# Mutating a nanobody against an LSM domain protein

The target is an LSM domain protein from Eubacteriales.

Target sequence: MVNIWDFANSSIVKLRTIEGNEYKGKVVCVDDAEEDEEVTEDSITIDVKGKYIGFNQSEIEIIEEVK

Starting nanobody sequence: QVQLVESGGGLVQPGGSLRLSCAASGSISSADKMGWYRQAPGKQRELVAHITSGGKTNYADSVKGRFTISRDNAKNTVYLQMNSLKPEDTAVYYCNEMPRAGGSILWIVDLNGDSWGQGTQVTVSS

Computed backbone of the complex, before any changes:
Amino acid sequence: MVNIWDFANSSIVKLRTIEGNEYKGKVVCVDDAEEDEEVTEDSITIDVKGKYIGFNQSEIEIIEEVK
Amino acid sequence: QVQLVESGGGLVQPGGSLRLSCAASGSISSADKMGWYRQAPGKQRELVAHITSGGKTNYADSVKGRFTISRDNAKNTVYLQMNSLKPEDTAVYYCNEMPRAGGSILWIVDLNGDSWGQGTQVTVSS
């Protein structure tokens, strides 16, 4: 199981979802699930060419730091 | 889509304070996250702070300890209290919601899209 908090201070990551979709972008933030009733998991947000895209930890199959 | 109008910007000296407001035309209590962003001349719009419906906040490293985001669901308004302002805080400030997406994507915000309001100018200069 990946731990997205290991990437909270990373510059750029490569991420593949459990559905096989791949994304590459700069880490914007990592958010804690327990304080948000509508988000039940920790999540990571990355900047993919000017789009901030958020992912729940359980949807991430692979995440790696790039550079 | 809720319409959002930013206000409260101005010219202020370094070390000064401003309070920005983001007034919504509809209810913001159903929005998962509300965020403040800023765009300096020649730069991409960037996230400054966001706040969840449950009140959890997160801040960009460059503003931690100086800025405070809050929301008042009864007034359909989000605020950004900015203290200890620096010249590098000079930008147009925007608010926007962070809507839930479906599938494996929790949410998407297009920084270059056309869902942004006019913003409110903050200028920090002696």

All structures and outcomes here are computed rather than measured, with each effect on binding judged from a predicted complex.

Trial 1. Q: What does Lys33→Arg + Leu111→Tyr do to the starting binder? A: Predicted binding is much weaker, so the starting design remains the incumbent, the best so far. Lys33 in CDR1 forms a salt bridge with target Asp31, while Leu111 in CDR3 rests against target Gly50 and Tyr52 and shares a backbone hydrogen bond with that glycine. The variant cannot be placed reliably. Either bulkier side chain might fit badly.

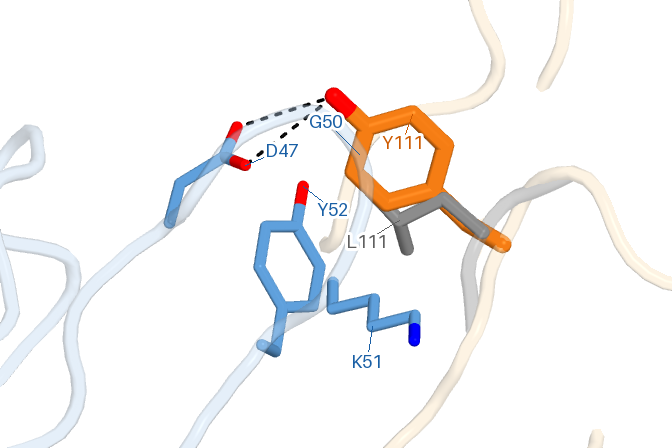
Leu111→Tyr, with the old side chain gray, the new one orange, and target Asp47, Gly50, Lys51 and Tyr52 blue. The close-ups each come from a single predicted structure, whose polar contacts are dashed; some don't hold up in repeat predictions, and the text doesn't count them.

Trial 2. Q: How does Lys56→Tyr + Leu111→Asp fare? A: It ranks about level with the incumbent, which stays. In CDR2, Lys56 only grazes target Asp32 and Glu35, whereas tyrosine lies against target Glu34. Asp111 gives up the leucine's contacts. The binder shifts, gaining contacts through Lys33 and His50 while losing some through Ser104, Ile105 and Leu106, so gains and losses may cancel.

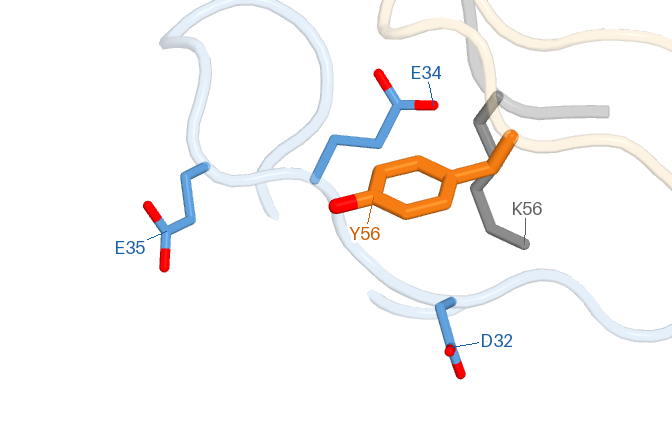
Lys56→Tyr beside target Asp32, Glu34 and Glu35.

Trial 3. Q: What follows from Trp107→Thr + Val109→Met in CDR3? A: Predicted binding is essentially unchanged, and neither mutation is kept. Trp107 covers target Thr45, Tyr52 and Gly54 and bonds to the glycine's backbone; the small threonine hardly reaches this patch. Met109 retains the backbone hydrogen bond to target Tyr52, which needs no particular side chain. The binder shifts, and new contacts from Lys33 and His50 may compensate for the losses.

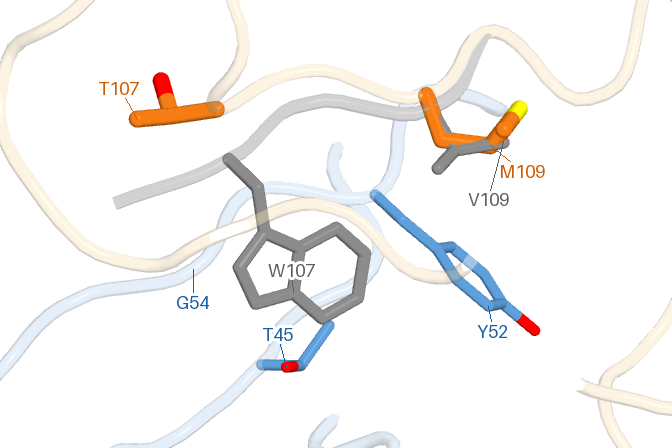
Trp107→Thr + Val109→Met with target Thr45, Tyr52 and Gly54.

Trial 4. Q: Where does Ser104→Gly + Ile105→Gly + Leu111→Pro rank? A: Far lower than the incumbent. Ser104 normally touches target Thr17 and Glu59, and Ile105 sits against the hydrophobic target residues Tyr23, Ile53 and Phe55. Glycine removes those side chains and loosens CDR3, while proline restricts the backbone where it meets target Gly50. Any of these could contribute, but no dependable complex emerges to check.

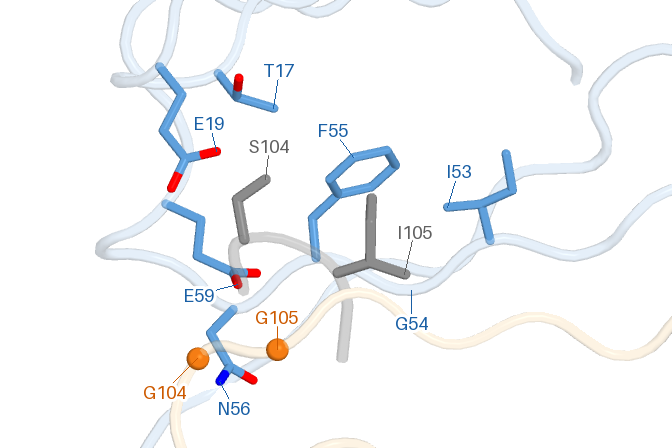
Ser104→Gly + Ile105→Gly among target Thr17, Glu19, Ile53, Phe55 and Glu59.

Trial 5. Q: What is the effect of Asn58→Arg + Leu111→Arg? A: The variant is a poorer predicted binder and is dropped. Asn58 in CDR2 makes hydrogen bonds to target Asp31 and the backbone of target Val30. Arginine's charge might seem to suit this acidic region, but its length may spoil that geometry. The variant's placement is uncertain, and the loss of Leu111 could also matter.

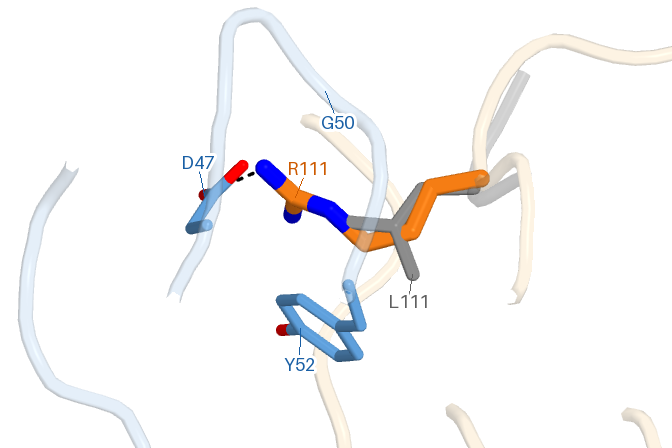
Leu111→Arg near target Asp47, Gly50 and Tyr52.

Trial 6. Q: How does Thr57→Ala + Met98→Arg compare with the incumbent? A: It underperforms in silico. Neither Thr57 in CDR2 nor Met98 in CDR3 has a lasting target contact. Ala57 makes none either, Arg98 merely brushes target Thr45, and binder Ile108 loses its packing against target Ile53. An unpaired charge near the interface may be costly, though the contacts explain little.

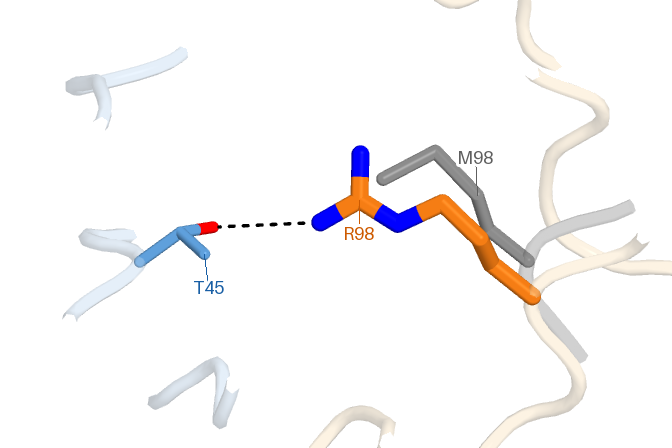
Met98→Arg and target Thr45.

Trial 7. Q: What happens with His50→Lys + Ile105→Tyr + Asp110→Ser? A: Predicted binding is weaker, and the incumbent stands. The mutations touch separate anchors: the hydrogen bond from CDR2 His50 to target Asp31, the hydrophobic packing of Ile105, and the salt bridge from CDR3 Asp110 to target Lys51. Without a trustworthy model of the new complex, their effects cannot be separated.

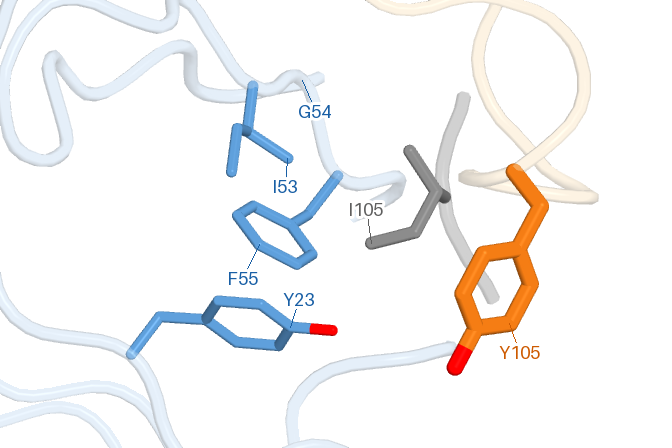
Ile105→Tyr, with the variant overlaid on the earlier pose, beside target Tyr23, Ile53, Gly54 and Phe55.

Trial 8. Q: What about His50→Val + Ile105→Leu + Leu111→Asn? A: This is a much poorer predicted binder and is discarded. Valine cannot reproduce the histidine's hydrogen bond to target Asp31, leucine branches differently from isoleucine, and asparagine makes position 111 polar. These remain possible causes only, since the binding arrangement is unresolved.

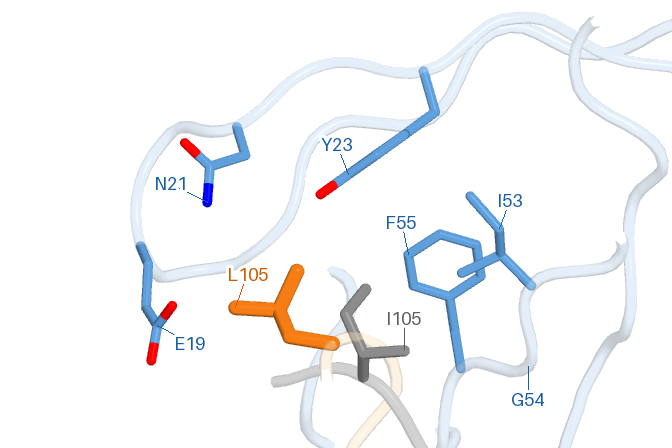
Ile105→Leu with target Glu19, Asn21, Tyr23, Ile53, Gly54 and Phe55.

Trial 9. Q: What does Trp107→Tyr + Ile108→Val do? A: The modelled interface improves, and this variant becomes the incumbent. Tyr107 keeps the packing against target Thr45 and Gly54 and the backbone bond to the latter. It gives up target Tyr52 but adds a hydrogen bond to target Thr45. Val108 still touches target Ile53, and binder Thr52 gains a hydrogen bond to target Glu34. A ring bearing a hydroxyl plausibly suits this partly polar patch, although neither mutation is tested alone.

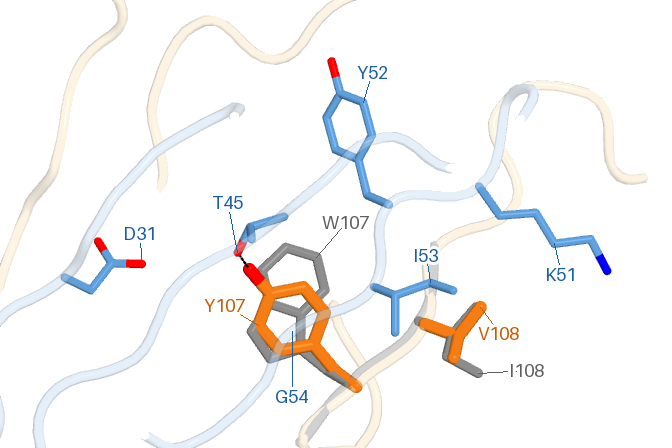
Trp107→Tyr + Ile108→Val with target Asp31, Thr45, Lys51, Tyr52, Ile53 and Gly54.

Trial 10. Q: How does Gly54→Arg + Thr57→Ala in CDR2 perform? A: It roughly matches the incumbent in silico and is not adopted. Binder Gly54 skims target Glu34 and Glu37; arginine reaches target Asp36 but forms no salt bridge. Position 57 stays out of contact, and Asn58 loses its bond to target Val30, perhaps offsetting any gain.

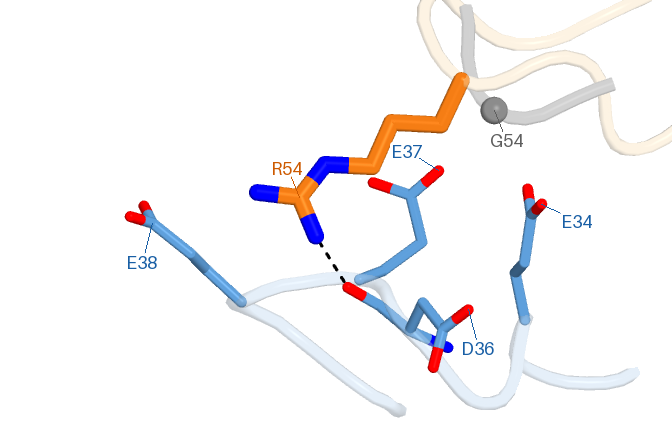
Gly54→Arg near target Glu34, Asp36, Glu37 and Glu38.

Trial 11. Q: What comes of Gly54→Ser + Ile105→Val + Leu111→Phe? A: The design ranks far lower and is set aside. Valine offers less surface to target Tyr23, Ile53 and Phe55, phenylalanine adds bulk near target Tyr52, and serine reduces CDR2's backbone freedom. No reliable pose shows which matters, but every Ile105 replacement so far accompanies such a loss of definition.

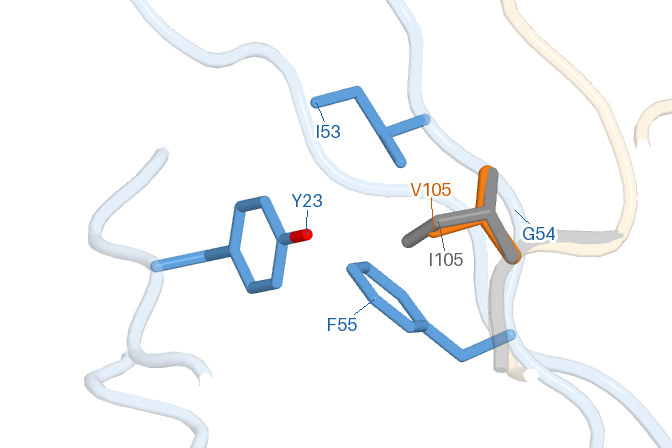
Ile105→Val beside target Tyr23, Ile53, Gly54 and Phe55.

Trial 12. Q: How does the binder respond to Gly54→Lys + Gly55→Ala + Leu111→Ala? A: The modelled interface deteriorates, leaving the incumbent in place. Lys54 forms a salt bridge with target Asp36, but Ala55 has no stable contact and Ala111 lets go of target Gly50 and Tyr52. The binder shifts, gaining packing through His50 and Pro99 while Ser104 loses contacts and framework Gln44 loses its bond to target Asp47. The new charge pair apparently cannot cover these losses.

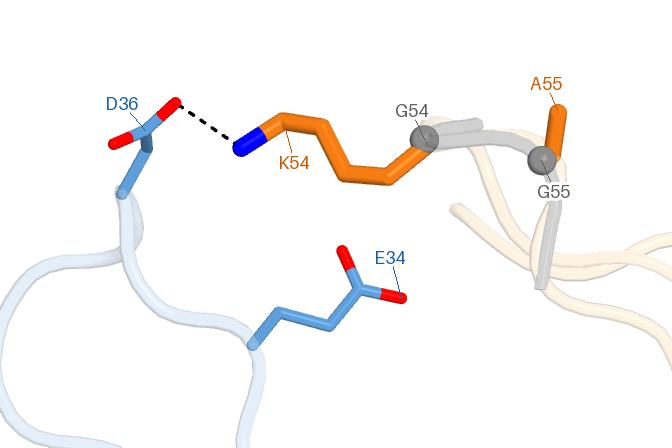
Gly54→Lys + Gly55→Ala with target Glu34 and Asp36, the old binder overlaid on the new pose.

Trial 13. Q: What results from Lys33→Glu + Asn112→Asp? A: Predicted binding is far weaker, and both mutations are dropped. The salt bridge to target Asp31 gives way to a close approach of negative charges, while position 112 in CDR3 only grazes target Gly50 before and after. Binder Gln44 and Val108 also lose contacts. Repulsion at position 33 is the likeliest cause, though it is not isolated.

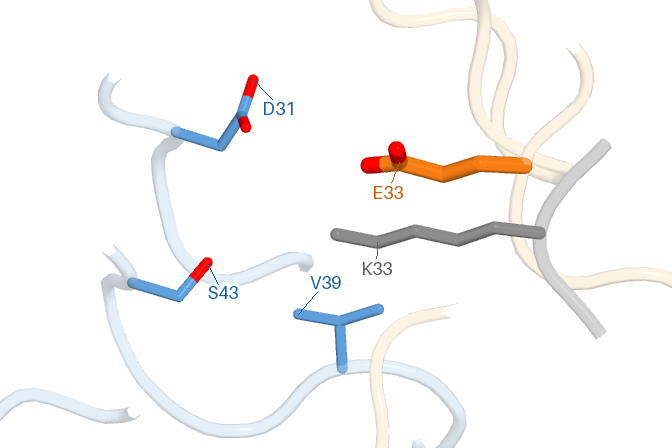
Lys33→Glu with target Asp31, Val39 and Ser43.

Trial 14. Q: Where does Thr52→Ser + Met98→Phe + Arg100→Asn rank? A: Higher, and all three mutations enter the incumbent. Ser52 in CDR2 keeps the hydrogen bond to target Glu34, Phe98 makes no persistent contact, and Asn100 in CDR3 gives up a salt bridge to target Glu38. Binder His50 gains packing against target Cys29. The contacts do not readily explain the gain, but the lost salt bridge appears dispensable.

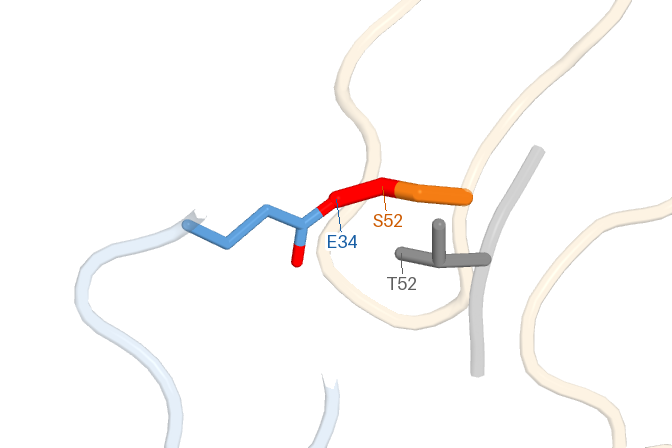
Thr52→Ser beside target Glu34.

Trial 15. Q: How does Asn58→Tyr + Ser104→Arg fare? A: It underperforms the incumbent in silico. Tyr58 trades hydrogen bonds with target Val30 and Asp31 for one to the backbone of target Val28 and packing against target Cys29. Arg104 loses the serine's contacts with target Glu19 and Glu59. Binder Phe98 now reaches the target, but Gln44 and His50 lose contacts, suggesting that added packing does not replace the polar network.

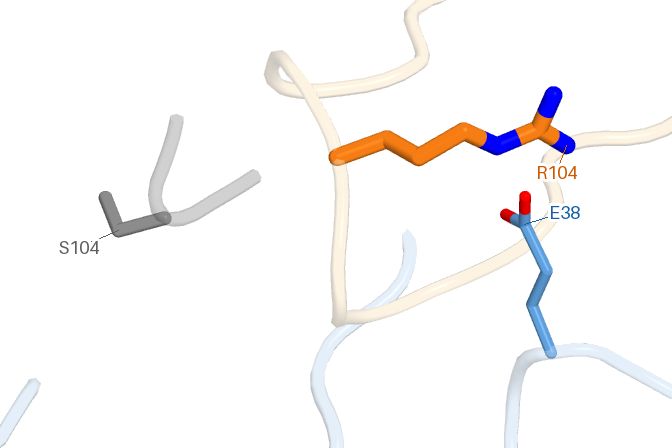
Ser104→Arg with target Glu38, the old binder superimposed on the new pose.

Trial 16. Q: What is the effect of Ala31→Leu + Asn100→Arg? A: The variant is a better predicted binder and takes over as incumbent. Neither position holds the target before or after, and the restored Arg100 does not recover its salt bridge. Next to Leu31 in CDR1, binder Asp32 no longer sits close to the like-charged target Glu38, while binder Lys56 loses a salt bridge to target Asp32. Reduced repulsion might help, but the cause is unclear.

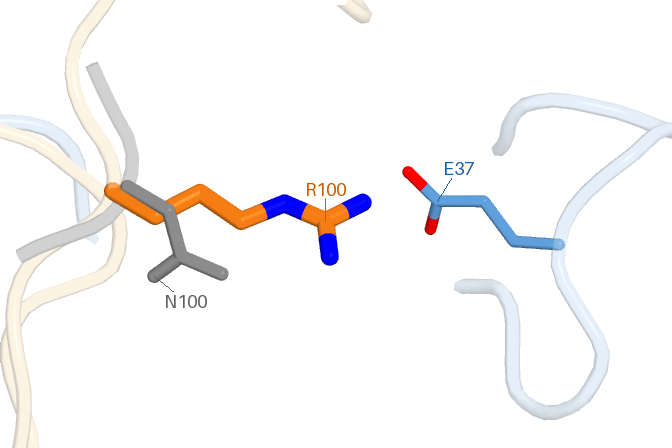
Asn100→Arg and target Glu37.

Trial 17. Q: What happens with Asn58→Val + Arg100→Leu + Asp110→Glu? A: The modelled interface deteriorates sharply, so the incumbent stays. Val58 lacks the amide that bonds to target Val30 and Asp31, and Leu100 only brushes target Glu38 and Val39. Glu110 touches target Lys51 but loses the salt bridge despite keeping its charge. Both polar anchors seem to need the right reach and chemistry.

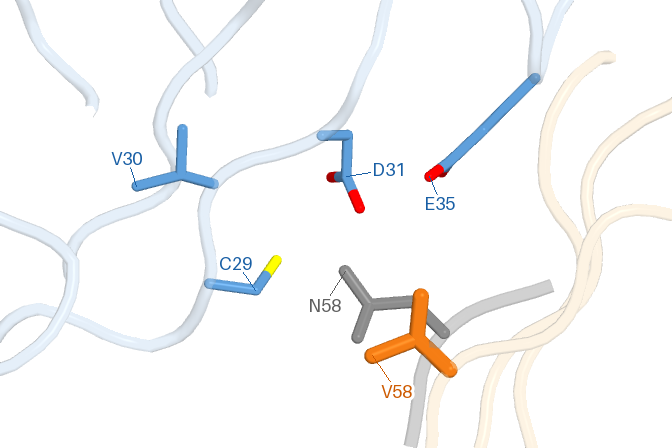
Asn58→Val with target Cys29, Val30, Asp31 and Glu35.

Trial 18. Q: How does Ser52→Thr + Leu111→Phe compare? A: It ranks lower and is not kept. Ser52 here only rests against target Glu34; threonine adds a hydrogen bond to it and touches target Glu37. Phe111 preserves the leucine's contacts. The cost probably lies elsewhere, as binder Gln44 and Asn58 lose hydrogen bonds to target Asp47 and Val30 respectively, and binder Asp110 loses its salt bridge.

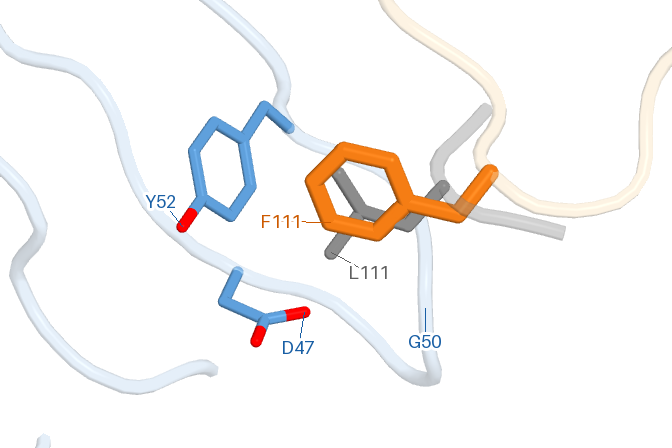
Leu111→Phe near target Asp47, Gly50 and Tyr52.

The best design is the incumbent from trial 16, carrying Ala31→Leu + Thr52→Ser + Met98→Phe + Trp107→Tyr + Ile108→Val. It far outperforms the start in silico, and its interface is predicted with moderate confidence.

Final sequence: QVQLVESGGGLVQPGGSLRLSCAASGSISSLDKMGWYRQAPGKQRELVAHISSGGKTNYADSVKGRFTISRDNAKNTVYLQMNSLKPEDTAVYYCNEFPRAGGSILYVVDLNGDSWGQGTQVTVSS

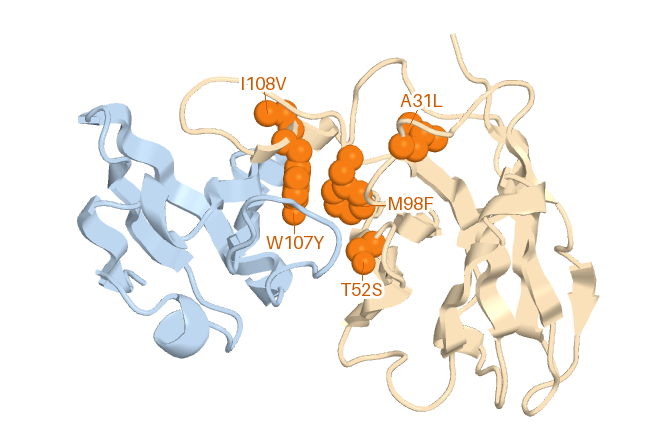
The final complex, with the target pale blue, the binder pale orange, and side chains that differ from the start as orange spheres.

The predictions favor a CDR3 whose backbone pairs with target Gly50, Tyr52 and Gly54. Along it, they favor a small polar Ser104, Ile105 against the hydrophobic patch, Leu106 beside target Asn56, Tyr107 (tested together with Val108) bonding to target Thr45, and the short acidic Asp110 opposite target Lys51. Leucine is the safest choice at binder position 111, although aspartate is tolerated in one combination.

Around target Asp31, the models favor a positive Lys33 and hydrogen-bonding His50 and Asn58 on the binder. Framework Tyr37 and Leu47 add packing against target Tyr52, and framework Gln44 bonds to target Asp47.

Combinations that replace binder Lys33, His50, Asn58, Ile105 or Asp110 all rank lower, so such changes are best avoided, though none is tested singly. Extra positive charge facing the target's acidic loop brings no evident predicted gain, and new contacts seldom pay when they displace the central hydrogen bonds and salt bridges.